The starting design was an antibody Fv that lay across a largely helical patch of an HTH LuxR-type domain-containing protein from a Bacillota bacterium. All structures and binding outcomes here were estimated by computation, and none was measured. Residues are numbered sequentially along each chain.

Target: MAQLPSPHRPNLLDQLSPREREILPLVAQGKDNREIGSILFISEKTAKNYVTSIRKKLGLKNRTQIALFALKEGIINLDDTID

Starting design: VH: EVKLEESGGGLVQPGGSMKLSCAASGFTFSNNNMDWVRQSPEKGLEWVAEITSKELGYAIHYAESVKGRFTVSRDDSKSSVYLQMNSLRAEDTGIYYCSGADFQYWGQGTLVTVSA VL: QVVLTQSPGIMSASPGEKVTITCSASSSVPFIYWFQQKPGTSPKLWIYSTSNLASGVPARFRGSGSGTSYSLTISRMEAEDAATYYCQQTGPNSWTFGGGTKLEIK

Here is the predicted structure of the unmutated complex.
């Protein structure tokens, strides 16, 4: 009997808007909210709110788990995360 | 399946008012920004207004061409976004699209004609 | 208030031909989106964040660029690719579309 797929959000990236998909790799690379805001031409507060929106859509507890999720999904690799 | 359905368009005289509605389904409405975009032969695609998600604080932004005349609003309990249009001008004529999740989803549009 | 200028405004291409459509911004922008629209239909998100293909977009499409200069490329034109393509900048608190490029099949 085949194992059912995990019911826990197998296509979580589909829940992110295109804007959130732009921000996700920046978070995973260790950019802080000020840096994200500078890159995207948005305020630091807006960047913070987007990161929170991403975290909630993905069902994650914190920013570290966002980075781990991005690695797991192949959005970034380990060579991209530091330095 | 995501669906966005606009309604409320039609013929109106210059100086008149009209309210557009957009009903959404197939995605978590409150988690996403909603926008109005219009299209005419003369101007092509023109962004009109945005109301952001709950997490983004329901912030509202307007194109300069409609500020003071148009009001965008949303009702997350009904998965709906609205555009109240006042003091309508001939140049407001066009197809009005409801767009969601940062322009990922689009309705079929509703025609607004402002003509004497 | 960034202005996006698309070039050319209209063009034709034969099947199999490489197509390049450009989008120039009046000042630097971080990303460009592209939309495809066929007559009688609403726009469809085609490319987001400059280079990412939206779901269902054929692999012959490519987006590229940075700063003020962006392009959409079709490696080999197909008849179904005939449409109008719009670029859009994703700036703060406002959004701007280019004037469109109408792509016709010869």
């Amino acid at each position: 009997m085949a194992q059912l797929p995990s019911p826990h959000r197998p296509n979580l990236l589909d829940q992110l808007s295109p804007r959130e998909r732009e921000i996700l790799p920046l978070v995973a690379q260790g950019k802080d909210n000020r840096e994200i805001g500078s890159i995207l031409f948005i305020s630091e507060k807006t960047a913070k709110n987007y990161v929170t929106s991403i975290r909630k859509k993905l069902g994650l507890k914190n920013r570290t788990q966002i980075a781990l999720f991005a690695l797991k999904e192949g959005i970034i690799n380990l060579d991209d995360t530091i330095d | 399946e995501v669906k966005l359905e606009e309604s409320g368009g039609g013929l109106v005289q210059p100086g008149g008012s009209m309210k557009l509605s957009c009903a959404a389904s197939g995605f978590t409405f409150s988690n996403n920004n909603m926008d109005w975009v219009r299209q005419s032969p003369e101007k092509g695609l023109e962004w009109v207004a945005e109301i952001t998600s709950k997490e983004l604080g329901y912030a509202i932004h307007y194109a300069e061409s409609v500020k003071g005349r148009f009001t965008v609003s949303r009702d997350d309990s009904k998965s709906s976004v609205y555009l109240q249009m006042n003091s309508l001008r001939a140049e407001d004529t066009g197809i009005y699209y409801c767009s969601g999740a940062d322009f990922q989803y689009w309705g079929q549009g509703t025609l607004v004609t402002v003509s004497a | 208030q960034v202005v996006l200028t698309q070039s050319p405004g209209i063009m034709s291409a034969s099947p199999g031909e490489k197509v390049t459509i450009t989008c120039s911004a009046s000042s630097s922008v971080p990303f460009i989106y592209w939309f495809q629209q066929k007559p009688g239909t609403s726009p469809k998100l085609w490319i987001y964040s400059t280079s990412n293909l939206a779901s269902g977009v054929p692999a012959r499409f490519r987006g590229s660029g940075s700063g003020t200069s962006y392009s959409l490329t079709i490696s080999r034109m197909e008849a179904e690719d005939a449409a109008t393509y719009y670029c859009q900048q994703t700036g703060p608190n406002s959004w701007t579309f280019g004037g469109g490029t109408k792509l016709e099949i010869k």

Heavy-chain Asn31, Asn32, Asn33, Glu55 and Leu56 met the target between Asn49 and Lys57, while heavy-chain Asp102 lay against target Ser17 and Arg19. Light-chain Phe31, Tyr33, Tyr48 and Ser49 covered the target from Pro18 to Glu22, and light-chain Pro30 and Pro92 rested on target Phe41. Each trial was compared with the baseline, the best design up to that point.

Trial 1 combined heavy-chain Gln104Glu with light-chain Pro30Gly, Pro92Arg and Asn93Gly, and the calculation rated it about level with the baseline. Glu104 stayed on target Pro18 and added a salt bridge to target Arg21, while Arg92 made a backbone hydrogen bond with target Phe41. However, Gly30 gave up the proline's packing, and light-chain Ser49 lost its hydrogen bond to target Glu22. Gains and losses may have cancelled, and the baseline stood.

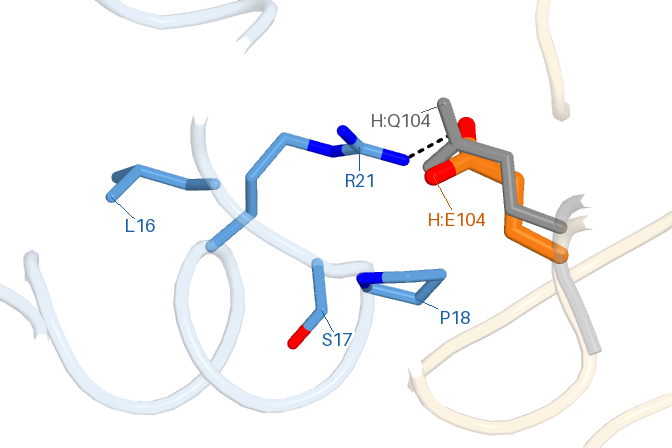
Heavy-chain Gln104Glu near target Pro18 and Arg21, with the old side chain gray, the new one orange and target residues blue. Here and below, any dashes link polar atoms that lie close in one sampled model; the text counts only contacts that most of the models share.

Trial 2, heavy-chain Asp102Trp with light-chain Tyr48Phe and Gly91Met, was disfavored by the calculation. Trp102 lay against target Pro18 and Arg19 but lacked the aspartate's hydrogen bond to target Ser17, and heavy-chain Asn33 lost its bond to target Tyr50. Phe48 preserved the tyrosine's contacts and Met91 reached target Phe41, yet the added nonpolar contact apparently did not repay the polar losses.

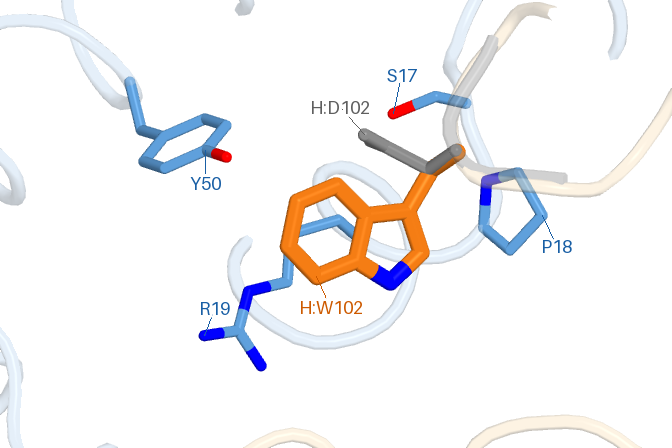
Heavy-chain Asp102Trp among target Ser17, Pro18, Arg19 and Tyr50.

Trial 3 made heavy-chain Asp102Phe and light-chain Ser28Gly, Ser49Arg and Gly91Thr, and was far less likely to bind, by the model. No reliable placement emerged, so the new contacts were unknown. The changes removed the small polar side chains that had bonded to target Ser17 and Glu22, a plausible but unproven cause.

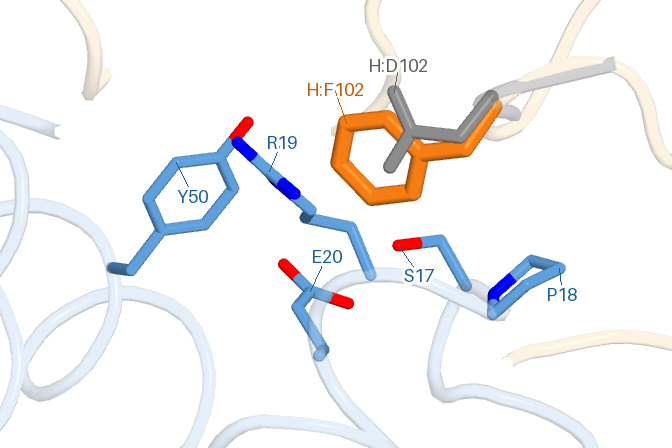
Heavy-chain Asp102Phe, laid onto the earlier design's pose, near target Ser17, Arg19 and Tyr50.

Trial 4 brought together heavy-chain Asn31Asp and Glu55Val with light-chain Ser28Arg, and was predicted to bind more tightly. Val55 kept contact with target Thr52 and Ser53 but surrendered the salt bridge to target Lys56. Asp31 lost a backbone hydrogen bond to target Lys57, and Arg28 only grazed target Phe41. The contacts did not explain the gain, although a compact valine may suit that helix face and an aspartate may benefit from the nearby lysines. All three changes entered the baseline.

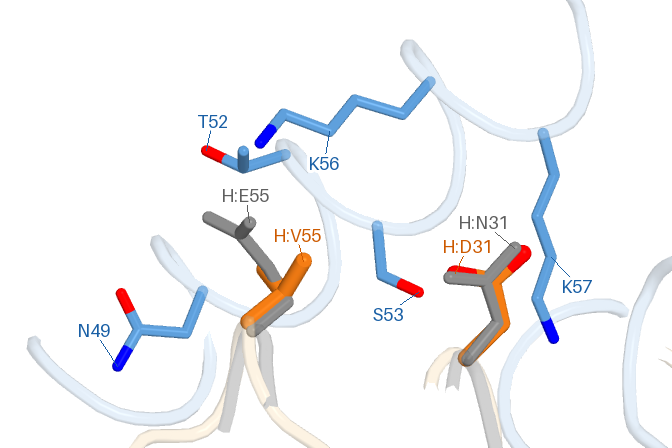
Heavy-chain Glu55Val and Asn31Asp beside target Thr52, Ser53, Lys56 and Lys57.

In trial 5, heavy-chain Asp102Pro with light-chain Pro30Ile and Pro92Leu was strongly disfavored by the calculation. The complex could not be modelled with confidence. Proline at heavy-chain 102 could not supply the side-chain bond to target Ser17, and moving prolines into and out of three loops may also have altered their shapes.

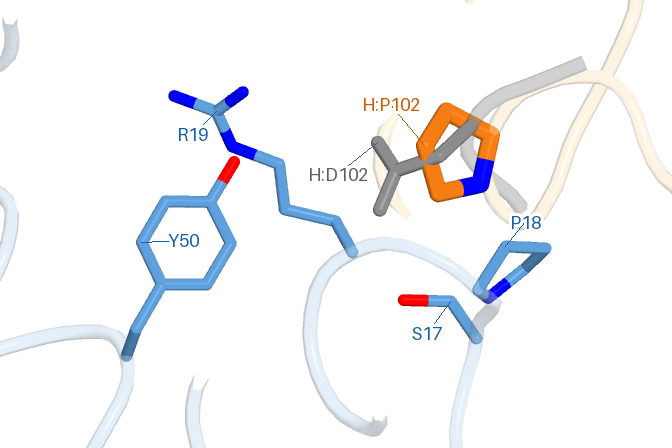
Heavy-chain Asp102Pro near target Ser17, Pro18 and Arg19.

Trial 6 introduced light-chain Tyr48Glu, Thr90Glu and Pro92Met, and was predicted to bind much more weakly. Its position on the target was uncertain. Tyr48 had covered target Pro18 and Arg21, and Thr90 had hydrogen-bonded to target Arg19. Glutamates near arginines look attractive on charge alone, but they may have been poor substitutes for a flat ring and a short hydroxyl side chain.

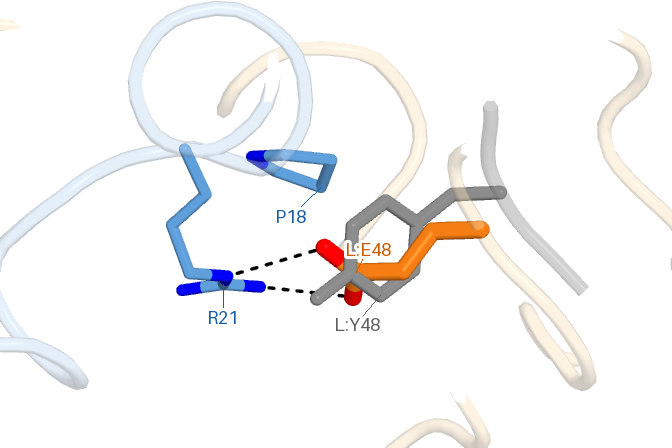
Light-chain Tyr48Glu beside target Pro18 and Arg21.

With heavy-chain Val55Glu and Leu56Tyr and light-chain Pro30Ser, trial 7 was much less likely to bind, by the model. Again there was no dependable arrangement to inspect. Leu56 had fitted against target Asn49 and Tyr50, where a larger ring may have been hard to accommodate. Glu55 had been tolerated in the starting design, so it probably did not explain the whole drop.

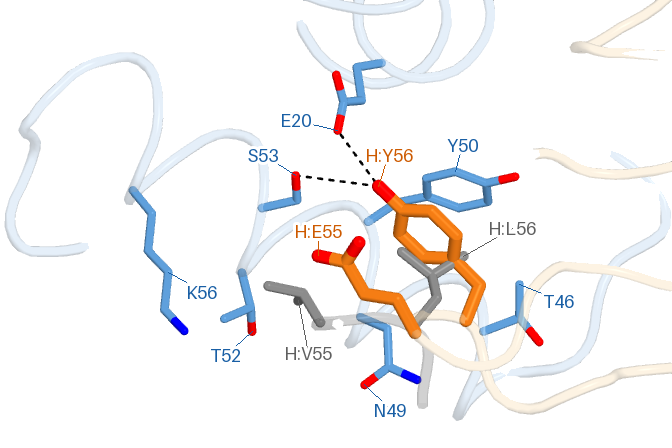
Heavy-chain Leu56Tyr and Val55Glu near target Asn49, Tyr50, Ser53 and Lys56.

Trial 8, heavy-chain Val55Gln, Ala101Gln and Gln104Arg with light-chain Tyr48Trp, was predicted to bind more weakly. Gln55 hydrogen-bonded to target Lys56, Gln101 bonded to the backbone of target Gln15, and Arg104 formed a salt bridge with target Asp14. Trp48 retained the tyrosine's partners, but light-chain Leu45 came away from target Pro18. Exposed polar pairs compete with water, so these may have been worth less than the lost packing.

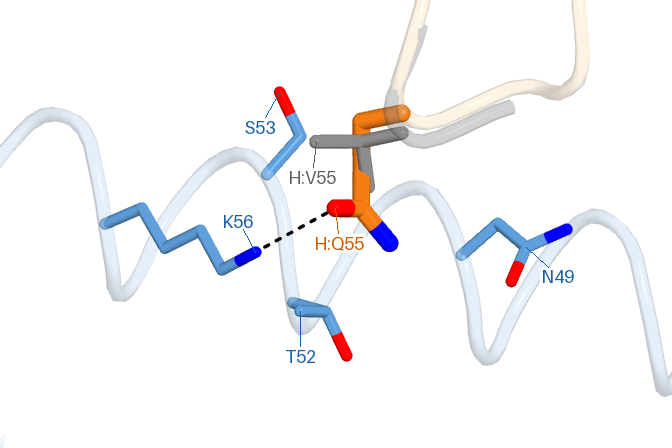
Heavy-chain Val55Gln beside target Thr52, Ser53 and Lys56.

Trial 9 made light-chain Pro30Gly, Ile32Phe and Asn52Lys, and was favored by the calculation. Gly30 only brushed target Leu40 and Phe41, and neither Phe32 nor Lys52 held a lasting target contact. Elsewhere, light-chain Arg28 settled onto target Phe41 and bonded to the backbone of target Ser38, and heavy-chain Gln104 bonded to target Arg21, though light-chain Tyr33 lost its packing against target Glu22. The benefit was probably indirect, perhaps from a resettled CDR-L1 loop. This design became the baseline.

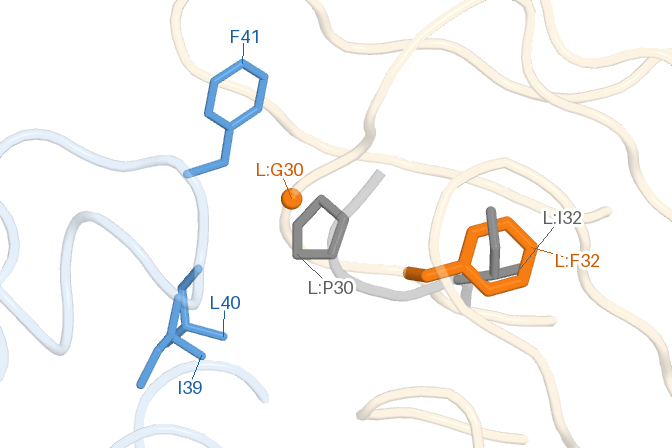
Light-chain Pro30Gly and Ile32Phe with target Ile39, Leu40 and Phe41.

In trial 10, heavy-chain Asp31Asn, Val55Glu and Gln104Ala left the design less likely to bind, by the model. The two reversions restored the backbone hydrogen bond to target Lys57 and the salt bridge to target Lys56. Glu55 no longer packed against target Thr52, and Ala104 could not bond to target Arg21. The result agreed with trial 4, although the alanine kept it from being a clean test of the reversions.

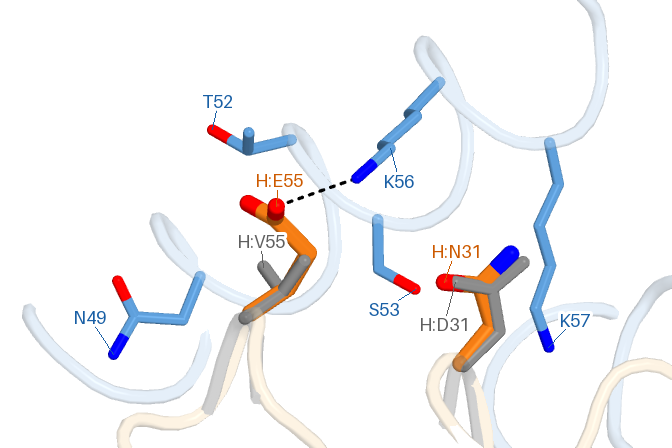
Heavy-chain Val55Glu and Asp31Asn beside target Thr52, Ser53, Lys56 and Lys57.

Trial 11 paired heavy-chain Asn33Gly and Leu56Gln with light-chain Arg28Met and Tyr48Thr, and the calculation disfavored it heavily. Gly33 and Gln56 both lost hold of target Tyr50. Met28 stayed on target Phe41 but could not reproduce the arginine's bonds to the target backbone, and Thr48 no longer reached target Arg21. The salt bridge from heavy-chain Glu50 to target Arg19 also disappeared. New contacts from light-chain Phe31 and Thr90 apparently could not offset such widespread losses.

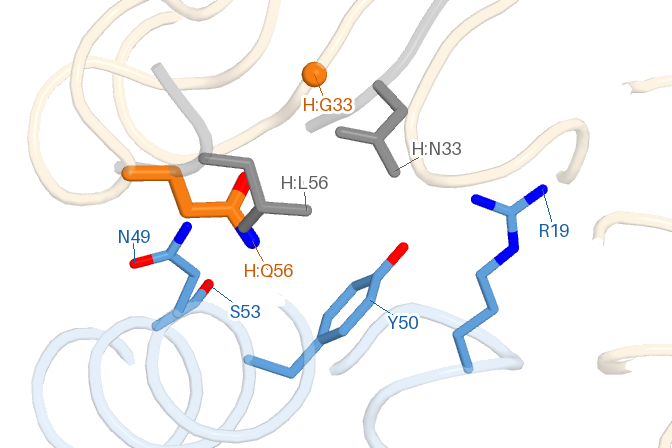
Heavy-chain Leu56Gln and Asn33Gly near target Asn49, Tyr50 and Ser53.

Trial 12 combined heavy-chain Gly57Asp, Tyr58Gly and Gln104Trp with light-chain Trp95Ile, and was more likely to bind, by the model. Where glycine had made no steady contact, Asp57 formed a salt bridge with target Lys45 and a hydrogen bond to target Asn49. Trp104 gave up the bond to target Arg21 but offered a broad ring to target Pro18, which heavy-chain Asp102 now touched too. Positions 58 and 95 made little or no contact before or after. Asp57 was a plausible contributor, though not tested alone, and all four changes were carried forward.

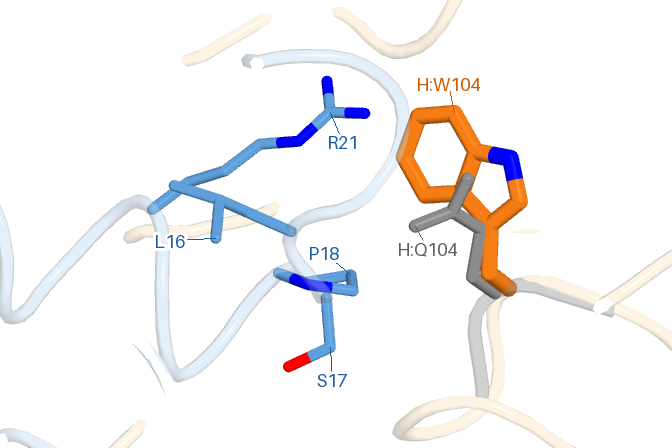
Heavy-chain Gln104Trp near target Pro18 and Arg21.

Trial 13, heavy-chain Asn32Val with light-chain Gly30Leu and Phe31Tyr, was predicted to bind far more weakly. Val32 lacked the asparagine's hydrogen bond to target Lys57. Leu30 filled in against target Leu40 and Phe41, but Tyr31 lost contact with that leucine, and light-chain Arg28 lost its bond to target Ser38. Heavy-chain Asn33 also released target Tyr50. Added bulk in CDR-L1 may have displaced useful neighbors.

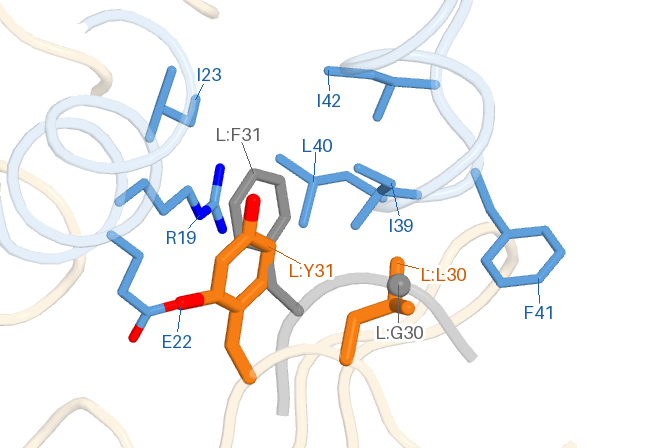
Light-chain Phe31Tyr and Gly30Leu among target Arg19, Glu22, Leu40 and Phe41.

In trial 14, heavy-chain Val55Arg and Leu56Lys with light-chain Arg28Lys were sharply disfavored by the calculation. Arg55 left target Thr52 and Ser53 for target Lys56. Heavy-chain Lys56 gained a salt bridge to target Glu20 but sat close to the like charge of target Lys57. Lys28 kept only a faint touch on target Ser38 and Phe41. Repulsion from the lysine-rich helix and the loss of the light-chain arginine's grip were both reasonable explanations.

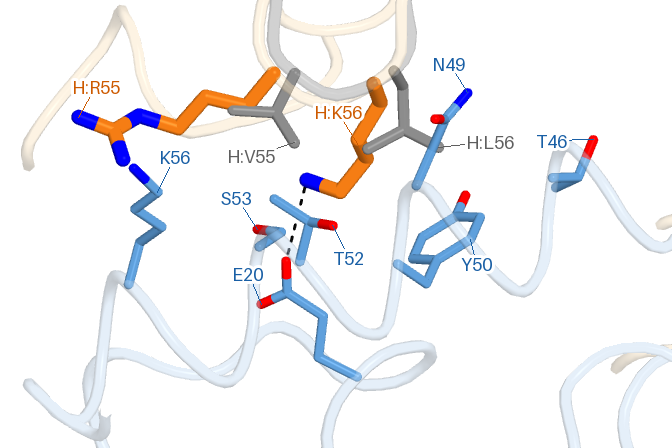
Heavy-chain Leu56Lys and Val55Arg near target Glu20, Tyr50, Ser53 and Lys56.

Trial 15 made heavy-chain Leu56Thr and Asp102Glu with light-chain Tyr48Trp, and was far less likely to bind, by the model. Thr56 no longer reached target Tyr50, while Trp48 kept the tyrosine's contacts. Glu102 still bonded to target Ser17, but lost the salt bridge and backbone hydrogen bond that Asp102 had by then made with target Arg19. Heavy-chain Glu50 and Asn33 lost their links to target Arg19 and Tyr50 as well, suggesting that side-chain length mattered alongside charge.

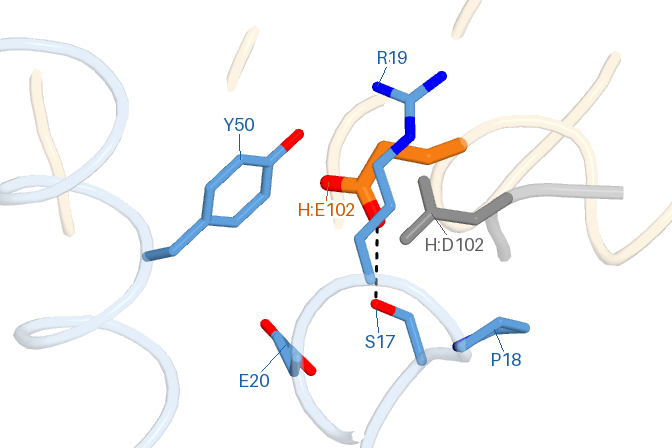
Heavy-chain Asp102Glu among target Ser17, Arg19 and Tyr50.

The best design overall came from trial 12 and included the changes from trials 4 and 9. The calculation strongly favored it over the start and modelled its interface with confidence.

Final design: VH: EVKLEESGGGLVQPGGSMKLSCAASGFTFSDNNMDWVRQSPEKGLEWVAEITSKVLDGAIHYAESVKGRFTVSRDDSKSSVYLQMNSLRAEDTGIYYCSGADFWYWGQGTLVTVSA VL: QVVLTQSPGIMSASPGEKVTITCSASSRVGFFYWFQQKPGTSPKLWIYSTSKLASGVPARFRGSGSGTSYSLTISRMEAEDAATYYCQQTGPNSITFGGGTKLEIK

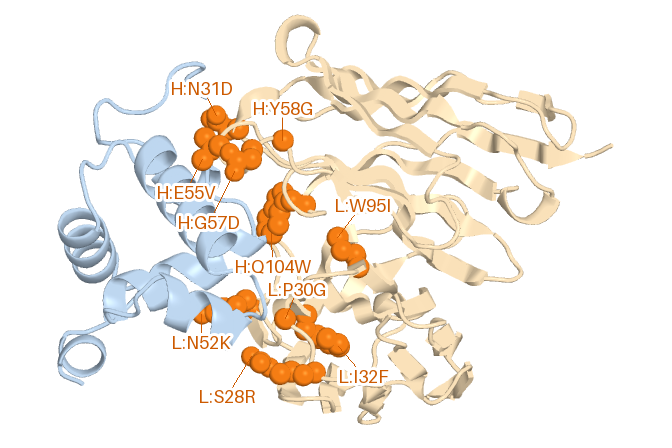
The whole final complex, with the target pale blue, the binder pale orange and side chains that differ from the start as orange spheres.

Because changes always came in groups, the preferences at single positions remained inferences. The predictions favored acidic partners for target Arg19, supplied by heavy-chain Glu50 and the short Asp102. Along the target's lysine-rich helix, they favored heavy-chain Asn33 and Leu56 at target Tyr50, a compact Val55 at target Thr52 and Ser53, Asn32 bonding to target Lys57, and Asp57 facing target Lys45. Target Pro18 was best served by aromatic and nonpolar cover from heavy-chain Trp104 and light-chain Tyr33, Leu45 and Tyr48. Light-chain Ser49 supplied a small hydrogen-bond donor for target Glu22, while light-chain Arg28, Phe31 and Pro92 held the target from Ser38 to Phe41, with glycine at light-chain 30.

The predictions disfavored designs that replaced heavy-chain Asp102 or Leu56 or light-chain Tyr48, put positive charge beside target Lys56 and Lys57, or gained peripheral polar bonds while loosening the central contacts.